Designing an antibody Fv against a Bremerella DUF7832 protein

How does an antibody hold on to a surface crowded with carboxylates? Acidic side chains are costly to take out of water, and at this largely helical site they lay among aromatic and aliphatic residues with quite different needs. That was the problem posed by our target, a DUF7832 domain-containing protein from Bremerella.

The target sequence was: MKYDDASWHYGSDNFPKDLPDAAGGTHIGMYVAWAVLSGLASSQFQEDWAELVEKLNARAIAPGEFFMAACDGKFTDEELGETGQEFTEDYFDMEGGEYIEDYEELFTEDVDSIYEIEDSWANYDQLKPVLDQRLADWKEHAE

The starting antibody Fv was: VH: EVQLQQSGPELVKPGASVKISCKASGYPFTLYKMNWMKQSPEKSLEWIGEIDPGTGTTTDNQKFKAKATLTVDKSSSTAYMQLKSLTSEDSAVYYCARSRLAYWGQGTSVTVSS VL: DIVLTQSPASLAVSLGQRATISCRASESIKGLLVGGMQWYQQKPGQPPKVLIYAASNLASGVPARFSGSGSGTDFSLNIHPVEEDDIAMYFCQQKNKKPYTFGGGTKLEIK

Every structure and outcome here came from computation, and none was checked at the bench. Residues are numbered sequentially along each chain, not by an antibody convention. Each design was made from the best one so far, which I will call the parent.

Design 1. We began in CDR-H3 with heavy-chain S99I, replacing a serine that hydrogen-bonded to target E98. Predicted affinity decreased, and the starting antibody remained the parent. The isoleucine found no lasting partner, and neighbouring heavy-chain R100 lost its backbone hydrogen bond to target E101. A small hydroxyl probably suited this spot beside a carboxylate better than a branched hydrocarbon did.

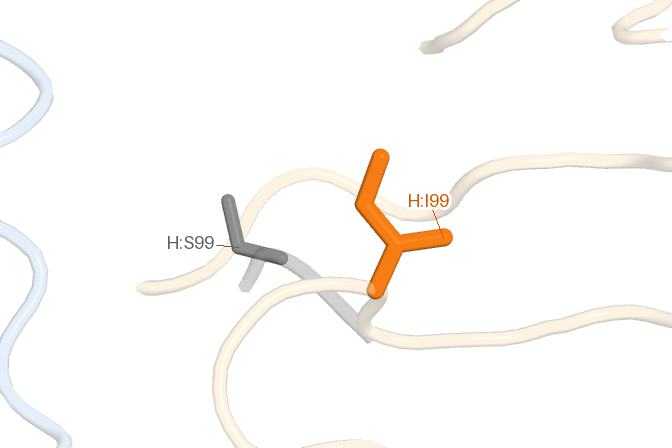
Heavy-chain S99I is shown with the old binder laid onto the new pose, the old side chain gray and the new one orange; target residues, blue in close-ups, are too distant to appear here. Only one of the repeated predictions is pictured each time, with dashes for its possible hydrogen bonds; the discussion ignores those that don't recur across predictions.

Design 2. Heavy-chain G54R put an arginine in CDR-H2, where glycine had only grazed target D137. This design was expected to be a weaker binder and was set aside. The arginine formed a salt bridge with target D137 and lay against Q133, but heavy-chain T30 lost its hydrogen bond to the D137 backbone. The new ion pair may not have repaid the disturbance to nearby contacts.

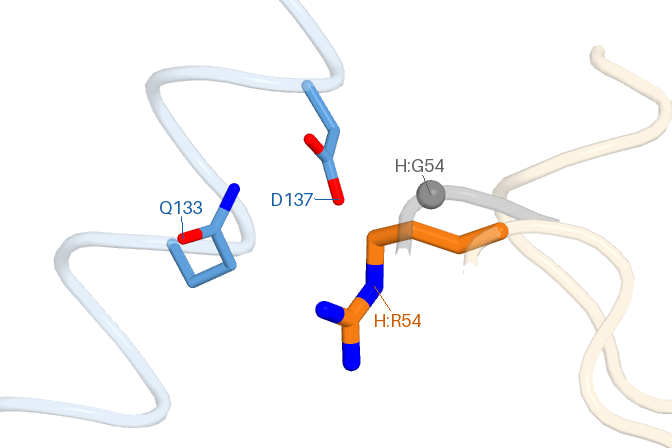
Heavy-chain G54R is shown with target Q133 and D137.

Design 3. Two replacements came together in CDR-L1, light-chain L33I and G35I. The leucine had nestled among target H27, I100, I114 and Y115, and both old residues had hydrogen-bonded through their backbones to target E104. The modelled interaction got stronger, and this became the parent. Light-chain I33 kept the leucine's contacts and added target Y103, while light-chain I35 gave up the E104 bond and rested against target N14. Elsewhere, light-chain L32 gained a backbone hydrogen bond to target N14, and heavy-chain K33 a salt bridge to target E98. The loop plausibly fitted more closely, though neither replacement could be credited alone.

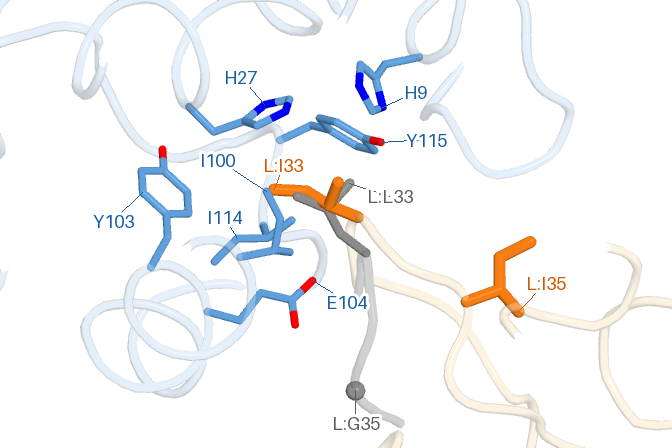
Light-chain L33I and G35I are shown with target H9, H27, I100, Y103, E104, I114 and Y115.

Design 4. Light-chain I33R changed the residue now surrounded by target H27, I100, Y103, I114 and Y115. Predicted affinity decreased sharply, so the isoleucine stayed. The arginine touched only target H9, and the backbone hydrogen bond between light-chain G31 and target I114 disappeared. This largely nonpolar pocket presumably could not accommodate a long, charged side chain, however acidic the surrounding surface.

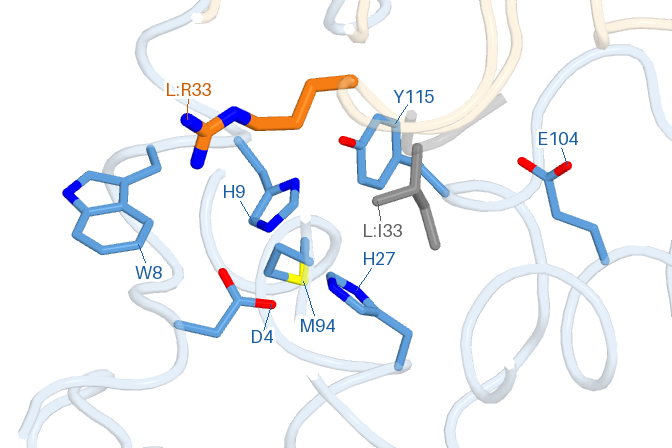
Light-chain I33R is shown with target residues including H9, H27, E104 and Y115.

Design 5. In CDR-H1, heavy-chain Y32H replaced a tyrosine that hydrogen-bonded to the backbone of target D90 and leaned on target G97. Predicted affinity was essentially unchanged, and the parent was kept. Histidine also hydrogen-bonded to D90 and touched G97, which suggested that either polar ring could do this job.

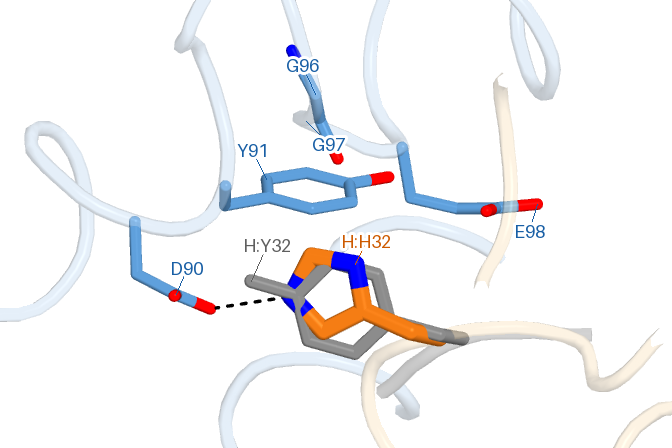
Heavy-chain Y32H is shown with target D90, Y91, G96, G97 and E98.

Design 6. Light-chain V34L lengthened a residue that touched target I100 and bonded through its backbone to target E104. The replacement was predicted to improve binding and was carried forward. Leucine preserved both contacts and also reached target M94. Its extra carbon probably covered more nonpolar surface without upsetting the loop.

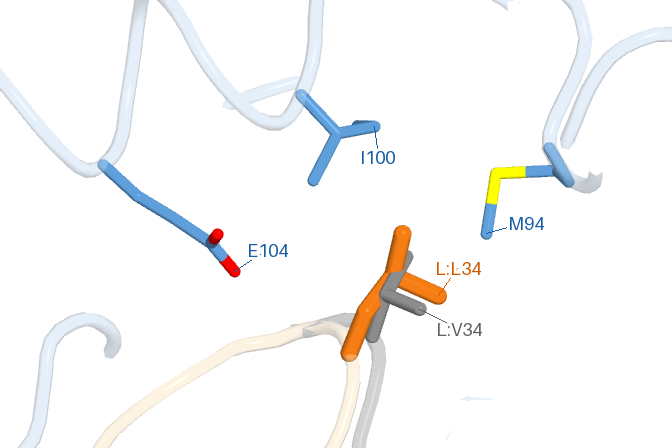
Light-chain V34L is shown with target M94, I100 and E104.

Design 7. Light-chain G31N added a side chain where glycine had made a backbone-to-backbone hydrogen bond with target I114. The design was far inferior by the score, and glycine was retained. Asparagine made no stable contact with the target, and adjacent light-chain L32 lost its bond to target N14. Glycine permits close approaches and backbone angles that are difficult for other residues, and the loop may have depended on that freedom.

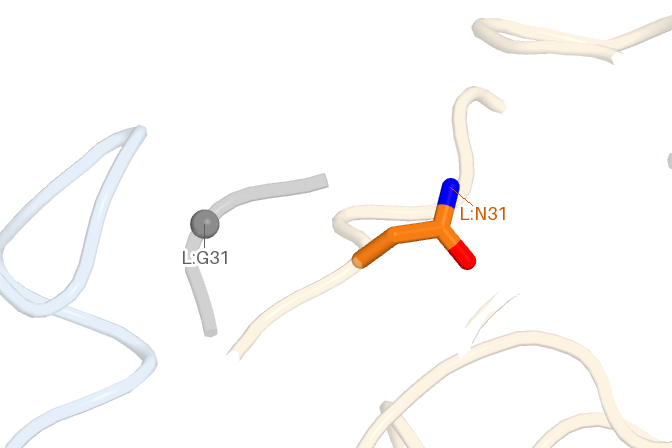
Light-chain G31N is shown with the old binder laid onto the new pose and no target residue near enough to draw.

Design 8. In the framework, light-chain Y53K replaced a tyrosine that lay against target E95. The modelled interaction got much weaker, leaving the parent in place. Lysine did form a salt bridge with E95, but light-chain S60 lost its backbone bond to that glutamate, and light-chain L34 lost its contacts with target I100 and E104. The ring perhaps supported the surrounding interface in a way that a flexible charged chain could not.

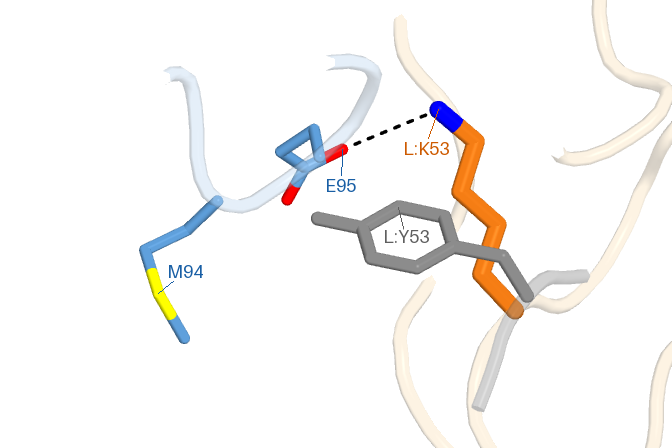
Light-chain Y53K is shown with target M94 and E95.

Design 9. Heavy-chain R100I was paired with light-chain L34A. The arginine had hydrogen-bonded to the backbone of target M94 and G97 and touched G96 and E101; the leucine had touched target M94 and I100, with a backbone bond to E104. Together they were predicted to impair binding severely, and neither was kept. Isoleucine retained the arginine's packing partners but not its hydrogen bonds, while alanine no longer reached M94. Either loss could have mattered, and their shares could not be separated.

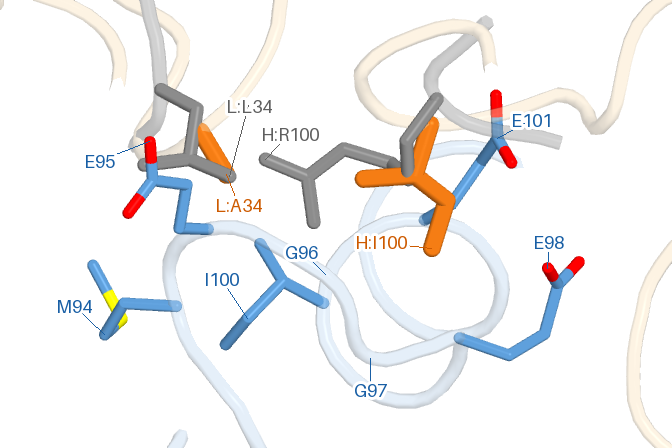
Heavy-chain R100I and light-chain L34A are shown with target residues including M94, G96, G97, I100 and E101.

Design 10. Light-chain I35L exchanged the isoleucine resting on target N14 for its isomer. There was a large decrease in predicted affinity, so the parent stood. Leucine left N14 for target E101 and E104, and heavy-chain K33 lost its salt bridge to target E98. Moving the side chain's branch point may have shifted how the antibody sat on the site.

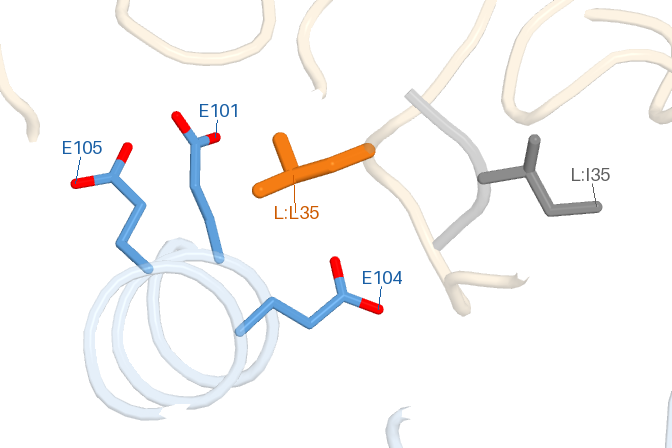
Light-chain I35L is shown with target E101, E104 and E105, with the old binder laid onto the new pose.

Design 11. Heavy-chain D52R reversed the charge of a CDR-H2 residue that formed a salt bridge with target R134. This design was expected to be a stronger binder and became the parent. The arginine paired with target E98 and D102, although it also lay against the positively charged R134. Heavy-chain K33 traded its salt bridge to target E98 for a backbone hydrogen bond. Reaching the acidic cluster apparently outweighed both the lost pairings and the nearby like charge.

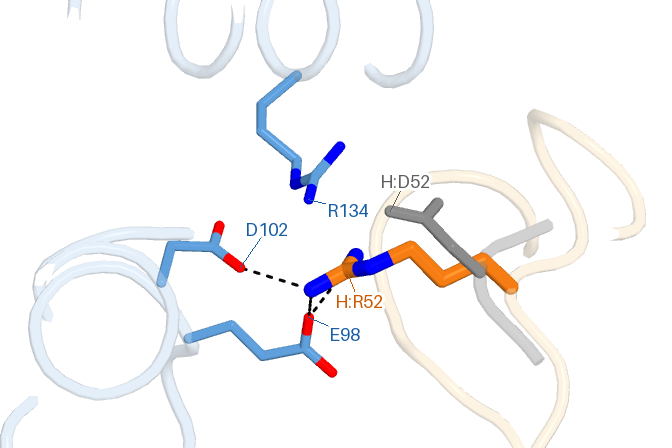
Heavy-chain D52R is shown with target E98, D102 and R134.

Design 12. Light-chain I35T put a smaller, polar residue in place of the isoleucine touching target N14. The design was about level with the parent by the score and was not adopted. Threonine only brushed N14, so close packing there seemed dispensable. Threonine and isoleucine both branch at the beta carbon, which might explain why they were tolerated where leucine was not.

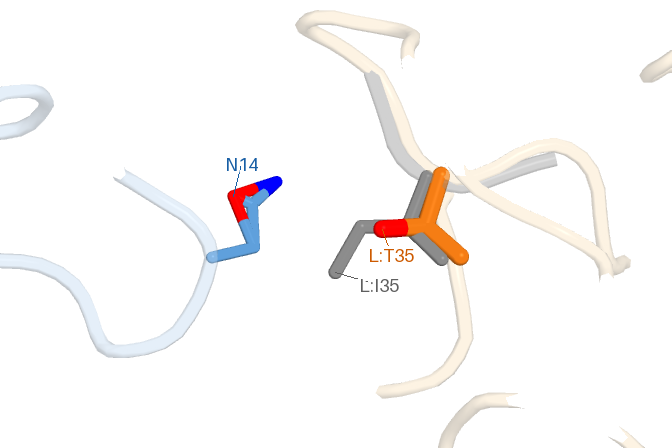
Light-chain I35T is shown with target N14.

Design 13. Heavy-chain K33H replaced a lysine that formed salt bridges with target E101 and E105 and met target E98 through packing and a backbone hydrogen bond. The modelled interaction got weaker, and lysine stayed. Histidine held on to E98, adding a hydrogen bond, but made neither salt bridge. It was probably too short, and too seldom charged, to serve those glutamates.

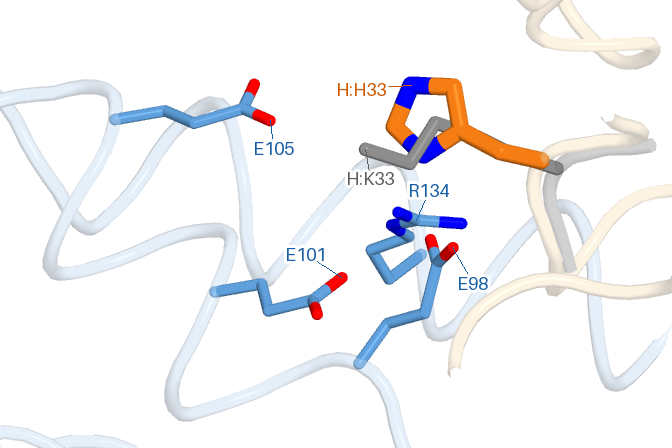
Heavy-chain K33H is shown with target E98, E101, E105 and R134.

Design 14. Heavy-chain K33R came with light-chain L32T. The lysine had engaged target E98, E101 and E105, while the leucine had touched target E104 and bonded through its backbone to N14. The pair was predicted to impair binding and was dropped. Threonine kept the leucine's contacts. Arginine formed salt bridges with target E98, D102 and E105, but lost E101 and approached target R134, while heavy-chain R52 lost its bridge to E98. The arginines may have competed for partners, although a cost from the threonine could not be excluded.

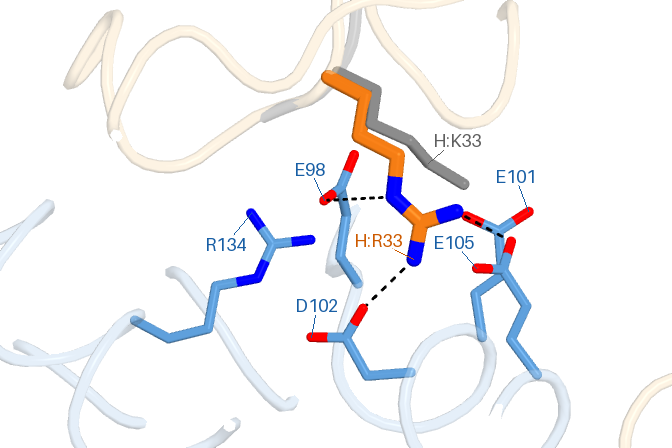
Heavy-chain K33R is shown with target E98, E101, D102, E105 and R134.

The best overall was design 11, which carried light-chain L33I, V34L and G35I together with heavy-chain D52R. It was expected to be a much stronger binder than the starting antibody, and its interface was modelled with confidence.

Its sequence was: VH: EVQLQQSGPELVKPGASVKISCKASGYPFTLYKMNWMKQSPEKSLEWIGEIRPGTGTTTDNQKFKAKATLTVDKSSSTAYMQLKSLTSEDSAVYYCARSRLAYWGQGTSVTVSS VL: DIVLTQSPASLAVSLGQRATISCRASESIKGLILIGMQWYQQKPGQPPKVLIYAASNLASGVPARFSGSGSGTDFSLNIHPVEEDDIAMYFCQQKNKKPYTFGGGTKLEIK

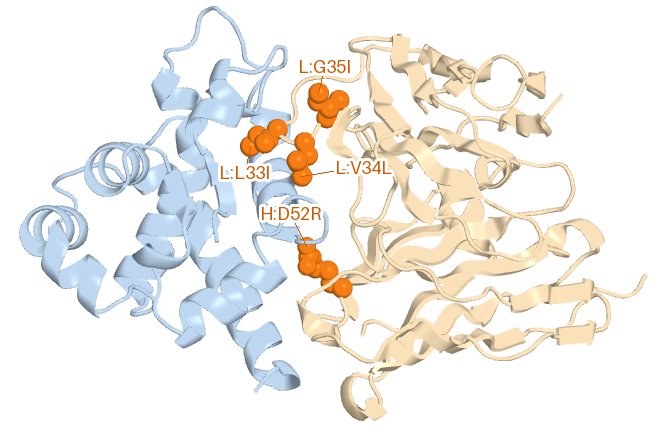
The whole final complex is shown with the target pale blue, the binder pale orange and the side chains that differ from the start as orange spheres.

So what did this target want from a binder? On the light chain, the predictions favored a closely fitted, mostly nonpolar CDR-L1. That meant glycine at 31 against the backbone of target I114, isoleucine at 33 in the pocket lined by target H27, I100, Y103, I114 and Y115, leucine at 34, and a beta-branched residue at 35. They also favored keeping light-chain Y53 beside target E95.

On the heavy chain, they favored well-placed positive charges and hydrogen-bond donors: lysine at 33 for target E101 and E105, arginine at 52 for target E98 and D102, serine at 99 for target E98, and a polar ring at 32 for target D90. Heavy-chain R100 also seemed worth keeping for its bonds to the target backbone, though it was never changed alone.

The predictions went against charge in the nonpolar pocket, larger residues at light-chain G31 or heavy-chain G54, and hydrocarbons in place of the CDR-H3 donors. Even on this acidic surface, a new salt bridge often failed to raise predicted affinity when neighbouring contacts were lost along the way.